A tryptophan sits in a loop of Drosophila melanogaster dihydrofolate reductase, on a surface where greasy side chains mingle with charged ones. This enzyme is the target for a 66-residue minibinder. Every structure and every effect on binding described here is a computer prediction, not a measurement.

Target sequence: MLRFNLIVAVCENFGIGIRGDLPWRIKSELKYFSRTTKRTSDPTKQNAVVMGRKTYFGVPESKRPLPDRLNIVLSTTLQESDLPKGVLLCPNLETAMKILEEQNEVENIWIVGGSGVYEEAMASPRCHRLYITKIMQKFDCDTFFPAIPDSFREVAPDSDMPLGVQEENGIKFEYKILEKHS

Starting binder: MKFKSGYGFTQEEKEELYEDLKEAFPDMSEDELLDLFYEILELSGGSWMWFMMILDDLEEAYNENR

The two are predicted to dock like this:
């Protein structure tokens, strides 16, 4: 059964965004997100990023779709004509996963938001890992990460993941991986 | 330096973003930097996150061609 991972940066009050942007300014965390969602072991493959309609259209038009990754948009209200060629439109996460199981061109699958898609993803038996950047401060937010079920436990970091507490622009943060045990 | 108004950022924000651009491309002339800066500002749609993501992509491409 094909599995996926979630990736998110979350502050102390569970916030993930404000007015379509980040409430913090941490350059190294953006580079981490980009590298992590793009990297593959097999150079002939690429990764997929899965997101909701609001997240996709929150990307500036000039940057849609996100480069070097298969973009998958979850929506029951969009038509294929609303999206450019090369973007996969699915009504839900399970439909997207069944399509990906029939292909061998995608290596890793990353759930990148928003809140509703994260919630759907964590409820799925296909959910493998949560890559969480814990931002060690509160920020004013209008968008939040859902409660993490007790079935997720912290595991060892990846070999290329920065270890321990990081600091940038006076903000402390740490990269963590939680894995679903069931 | 005074930058063109608009683009969804304050002058102070543009000054900070421009310094990030200069740091990423230390060998680029000021004329080239300004042209690139306004292009990225427009493409970012007033979002700091998207400005920085575009800048990171361009820096990576630039370093691969060195």
């Amino acid at each position: 059964m094909l599995r996926f991972n979630l990736i998110v940066a979350v502050c102390e009050n569970f916030g993930i965004g404000i007015r379509g942007d980040l409430p913090w300014r941490i350059k190294s965390e953006l580079k981490y997100f980009s590298r992590t969602t793009k990297r593959t072991s097999d150079p002939t493959k690429q990764n997929a990023v899965v997101m909701g309609r609001k997240t996709y259209f929150g990307v500036p038009e000039s940057k849609r779709p996100l480069p070097d990754r298969l973009n998958i948009v979850l929506s029951t209200t969009l038509q294929e004509s609303d999206l450019p060629k090369g973007v996969l439109l699915c009504p839900n996460l399970e439909t997207a996963m069944k399509i990906l199981e029939e292909q061998n061109e995608v290596e890793n699958i990353w759930i990148v938001g928003g809140s509703g898609v994260y919630e759907e993803a964590m409820a799925s038996p296909r959910c493998h890992r949560l890559y969480i950047t814990k931002i060690m401060q509160k920020f004013d937010c209008d968008t939040f990460f859902p409660a993490i079920p007790d079935s997720f436990r912290e595991v060892a970091p990846d070999s290329d993941m920065p270890l321990g507490v990081q600091e940038e622009n006076g903000i402390k943060f740490e990269y963590k991986i939680l894995e679903k045990h069931s | 330096m005074k930058f063109k108004s608009g683009y969804g950022f304050t002058q102070e924000e543009k000054e900070e973003l421009y310094e990030d651009l200069k740091e990423a491309f230390p060998d680029m002339s000021e004329d080239e930097l300004l042209d690139l800066f306004y292009e990225i500002l427009e493409l970012s749609g007033g979002s700091w996150m998207w400005f920085m993501m575009i800048l990171d992509d361009l820096e990576e491409a630039y370093n691969e061609n060195r």

Each candidate makes substitutions in the parent sequence, the best binder so far.

## Candidate 1

Q: Do S44V and I54Y reduce the binder's predicted affinity for the target?

A: No, the prediction stays about level, and the parent sequence stands. Helix 2 gains a greasy valine and helix 3 an aromatic ring, but neither version docks reliably enough to interpret its contacts.

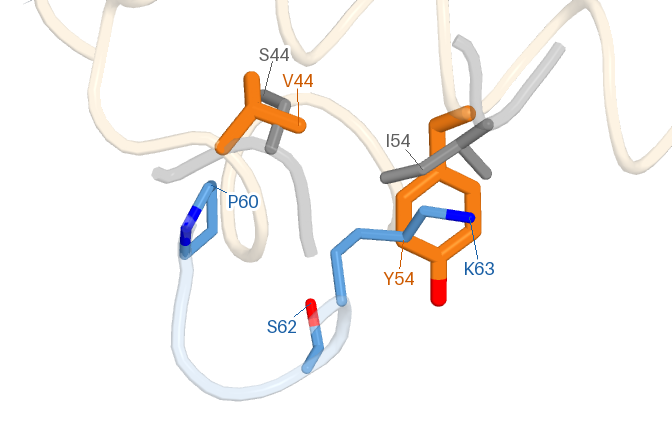
S44V and I54Y near target P60, S62 and K63, with old side chains gray, new ones orange and target residues blue. Each close-up shows one of several predicted models, with close polar atoms joined by dashes; the text counts only contacts that most of the models share.

## Candidate 2

Q: Would M49I strengthen the binder's modelled grip?

A: No, it weakens the predicted grip and is dropped. A flexible side chain in helix 3 becomes branched, but without a trustworthy placement the cause is unclear.

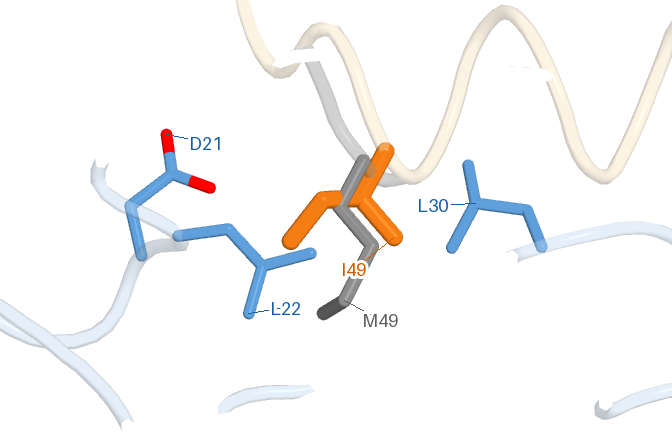
M49I near target D21, L22 and L30.

## Candidate 3

Q: Is the W48Y variant predicted to bind more strongly?

A: No, it is predicted to bind slightly more weakly, so W48 stays. The ring on helix 3 shrinks, but the docking remains too uncertain to explain the result.

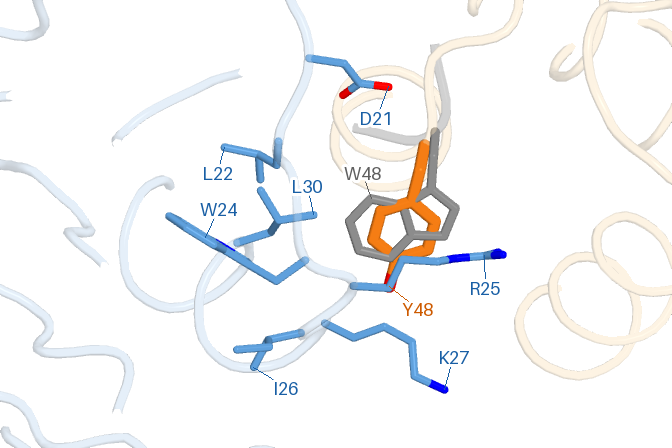
W48Y near target W24, R25, I26, K27 and L30.

## Candidate 4

Q: Would L43Q likely compromise the binder's modelled hold?

A: Unlikely; the predicted hold tightens slightly, and Q43 enters the parent sequence. The binder now has a credible placement, with this polar helix 2 residue against target S62.

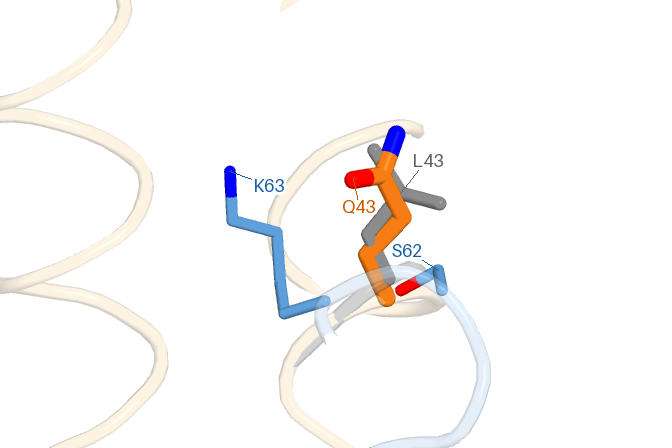
L43Q beside target S62 and K63.

## Candidate 5

Q: Would the variant with M53F and D56F be expected to bind more weakly than the parent sequence, or more strongly?

A: Far more strongly, by prediction, and both are kept. On helix 3, F53 meets target L30 and F33, as methionine does. D56 touches only target K31, whereas F56 also reaches K27 and L30. The rings plausibly bury more nonpolar surface, including the lysine stems, though neither can claim the gain alone.

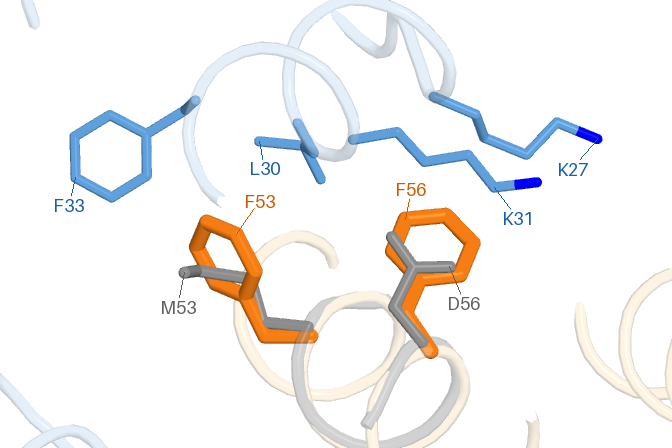
M53F and D56F with target K27, L30, K31 and F33.

## Candidate 6

Q: Should the variant with W48E and D57F be considered a downgrade?

A: Yes, a large predicted downgrade, and it is discarded. In the parent sequence, W48 lies against target R25, I26, K27 and L30, its backbone hydrogen-bonding to D21. Binder D57 forms salt bridges with target K38 and K63. Exchanging ring for charge and charge for ring leaves no dependable docking, and either could be responsible.

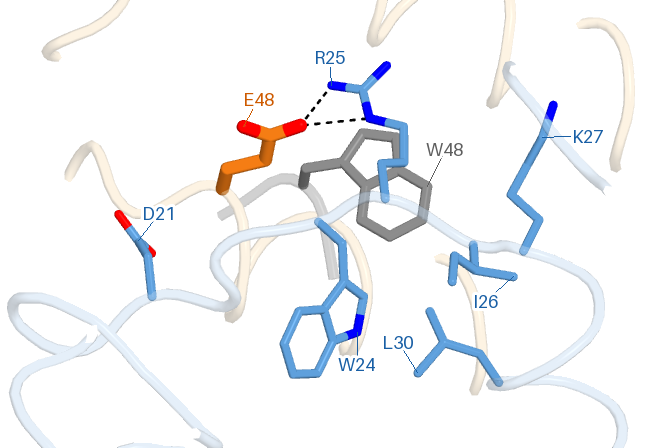
W48E with target D21, R25, I26, K27 and L30.

## Candidate 7

Q: Do D20W, Q43A, F53R and I54Y reduce predicted affinity?

A: Yes, computed affinity falls sharply, and none is kept. The parent sequence pairs D20 with target K27, and rests Q43 on target S62 and I54 on target K63. The variant has no reliable placement. Putting a charge where F53 meets the target's greasy L30 and F33 is one suspect among several.

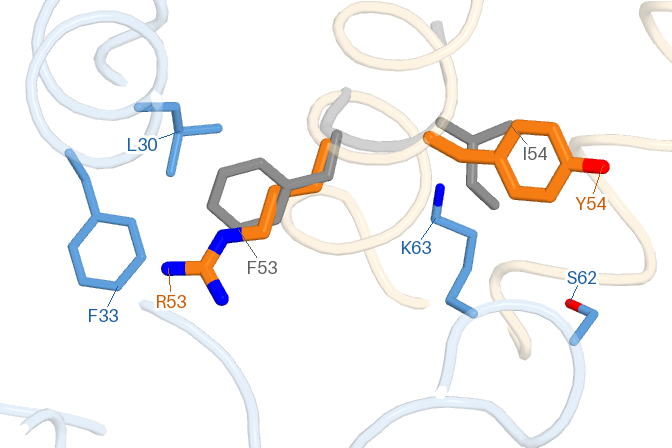
F53R and I54Y with target L30, F33, S62 and K63.

## Candidate 8

Q: Would D20E strengthen the modelled grip?

A: No, predicted binding stays roughly where it is, and D20 remains. Either acid on helix 1 pairs with target K27. Binder E60 loses its salt bridge to target K38 at little apparent cost.

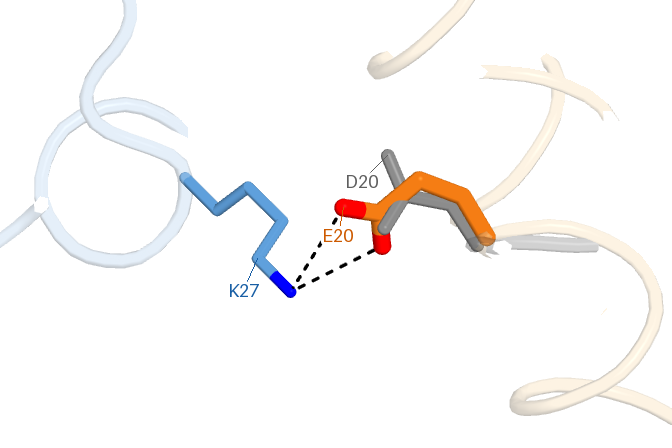
D20E beside target K27.

## Candidate 9

Q: Is the variant with S44A and E64A predicted to bind more strongly?

A: No, the prediction is comparable, and the parent sequence stands. Position 44 only grazes target P60 either way, and position 64 makes no lasting contact. Binder Q43 trades its backbone hydrogen bond for another to target S62. Binder D57 and E60 lose their salt bridges to target K38, suggesting these pairings are dispensable.

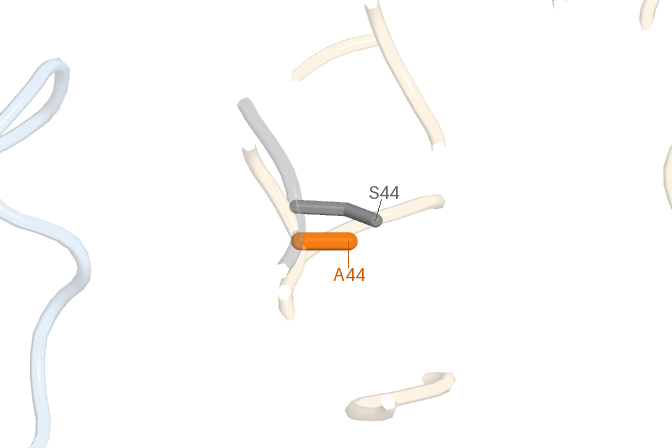
S44A, with no target residue near enough to draw.

## Candidate 10

Q: Would K4R, M49R, F53M and F56D likely compromise the modelled hold?

A: Yes, the predicted hold loosens, and the set is rejected. Loop position 4 stays clear of the target, while R49 adds bonds to target G20 and D21. M53 retains its neighbours, but D56 gives up target K27 and L30. Losing the rings may outweigh the new polar contacts.

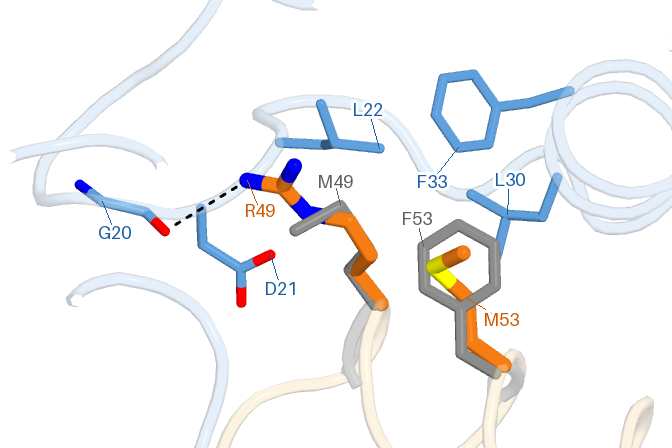
M49R and F53M with target G20, D21, L22, L30 and F33.

## Candidate 11

Q: Would E13D, E15Q, M28F and G45E make predicted binding weaker or stronger?

A: Much stronger, the prediction says, and all join the parent sequence. Unlike glycine, E45 in the binder's loop rests on target P60 and hydrogen-bonds to the backbone of target E61. D13 preserves the salt bridge to target R25, and positions 15 and 28 remain off the interface. E45 is the likeliest contributor, but it is not tested alone.

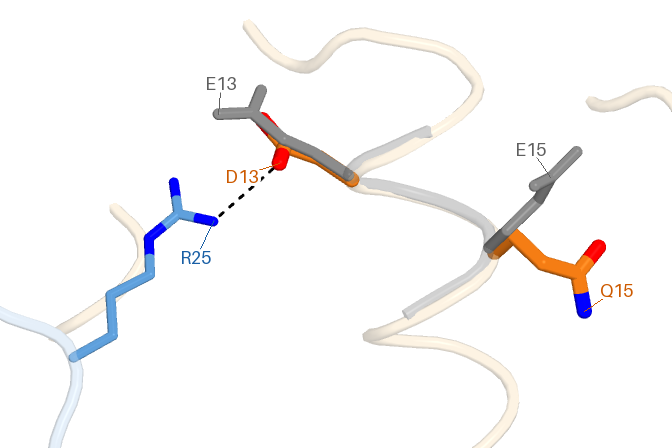
E13D and E15Q with target R25.

## Candidate 12

Q: Should the D13Q variant count as a downgrade?

A: Yes, a predicted downgrade, so D13 stays. Neutral glutamine on helix 1 merely brushes target R25, where aspartate forms a salt bridge, and binder S47 loses its hydrogen bond to target D21. Since glutamate also makes the bridge, negative charge appears to be what matters.

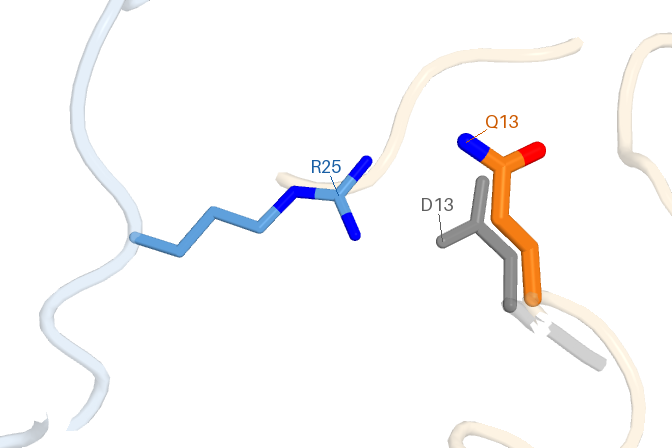
D13Q beside target R25.

## Candidate 13

Q: Do W50L, F53W, F56E and D57L reduce predicted affinity?

A: Yes, it drops steeply in the model, and all are discarded. In the parent sequence, W50 spans target V59, P60, K63 and L66, the phenylalanines cover the target helix from K27 to F33, and D57 pairs with lysines. With this face of helix 3 rewritten, no convincing placement remains, and the blame cannot be divided.

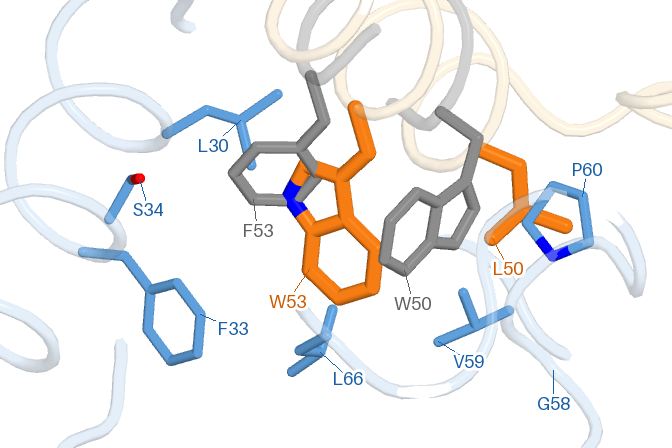
W50L and F53W with target L30, F33, V59, P60 and L66.

## Candidate 14

Q: Would M49R alone strengthen the modelled grip?

A: Yes, it strengthens predicted binding and is carried forward. Arginine keeps methionine's contacts with target L22 and L30, adding a salt bridge to D21 and a hydrogen bond to the G20 backbone. Its long stem and charged tip seem suited to a greasy patch beside an acid. The loss in candidate 10 therefore probably comes from the accompanying substitutions.

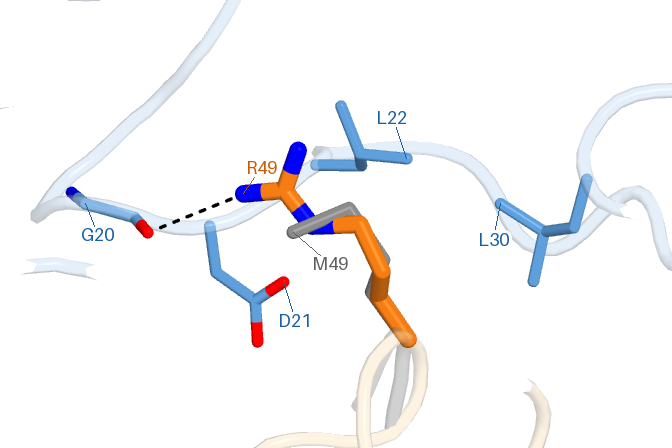
M49R with target G20, D21, L22 and L30.

## Candidate 15

Q: Would E45M and R49H likely compromise the modelled hold?

A: Yes, the predicted hold suffers greatly, and neither is kept. M45 lets go of target P60 and E61. H49 still touches the target leucines and hydrogen-bonds to target D21 and the W24 backbone, but lacks arginine's salt bridge and G20 bond. Binder D57 also parts from target K38. Both substitutions may contribute.

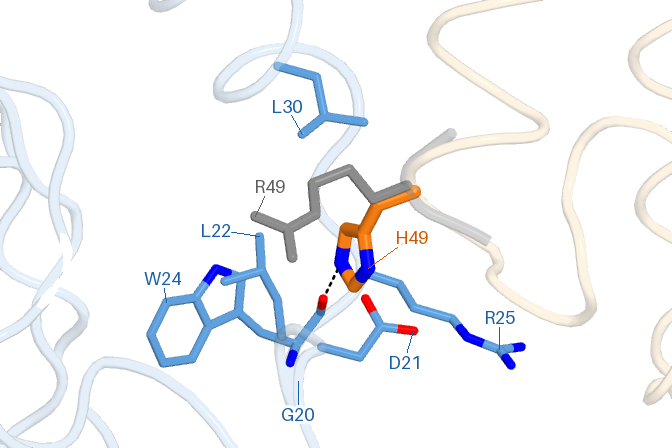
R49H with target G20, D21, L22, W24 and L30.

## Candidate 16

Q: Would the Q43L variant be expected to bind more weakly or more strongly?

A: Probably neither; the predictions are roughly equal, and Q43 stays. Leucine keeps both the packing and the backbone hydrogen bond with target S62, though binder D57 loses its bridge to target K38. A backbone bond needs no particular side chain, which may explain the tolerance.

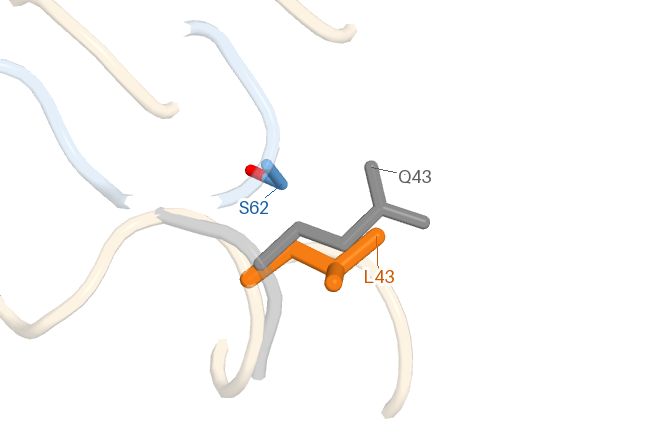
Q43L beside target S62.

## Candidate 17

Q: Should W50M be considered a downgrade from the parent sequence?

A: Yes, a large one by prediction, so W50 stays. Methionine touches target V59 and P60 but no longer reaches K63 or L66. Binder E45 loses its bond to target E61, and a new salt bridge from binder E59 to target K31 does not compensate. Tryptophan's broad ring seems needed to cover this loop.

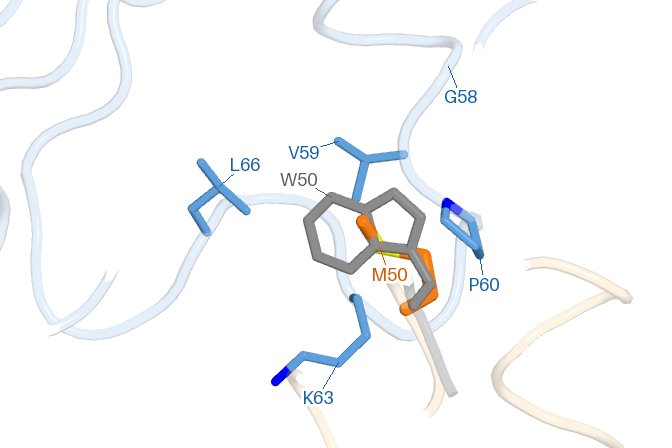
W50M with target V59, P60, K63 and L66.

## What the predictions favor

The best design is candidate 14, predicted to bind far better than the start: MKFKSGYGFTQEDKQELYEDLKEAFPDFSEDELLDLFYEILEQSEGSWRWFMFILFDLEEAYNENR

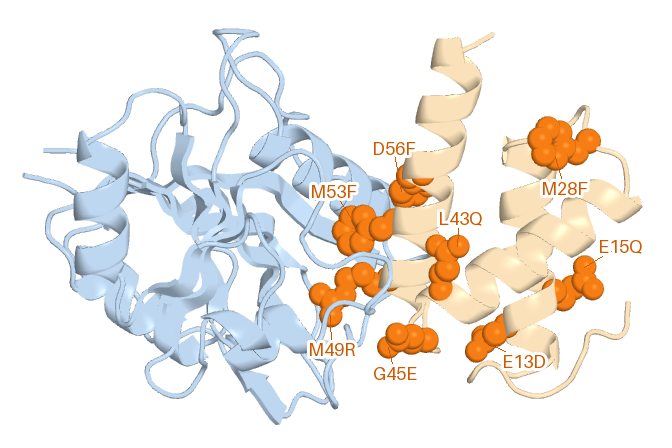
The final complex, with the target pale blue, the binder pale orange and side chains that differ from the start as orange spheres.

The predictions favor an aromatic face on binder helix 3. W48 lies along target R25 to K27 and L30, W50 covers the target loop around P60, and F53 and F56, supported as a pair, meet the target helix bearing L30 and F33.

Around that core, they favor matched polar groups: arginine at 49 for target D21, an acid at 13 for target R25, and probably glutamate at 45 for the target E61 backbone. Acids at 20 and 57 complement target lysines, though their necessity is not isolated. Positions 43, 44 and 64 appear more forgiving.

The changes to avoid are shrinking the tryptophans, neutralizing position 13 and, judging from combined substitutions, putting charges in place of the aromatic side chains.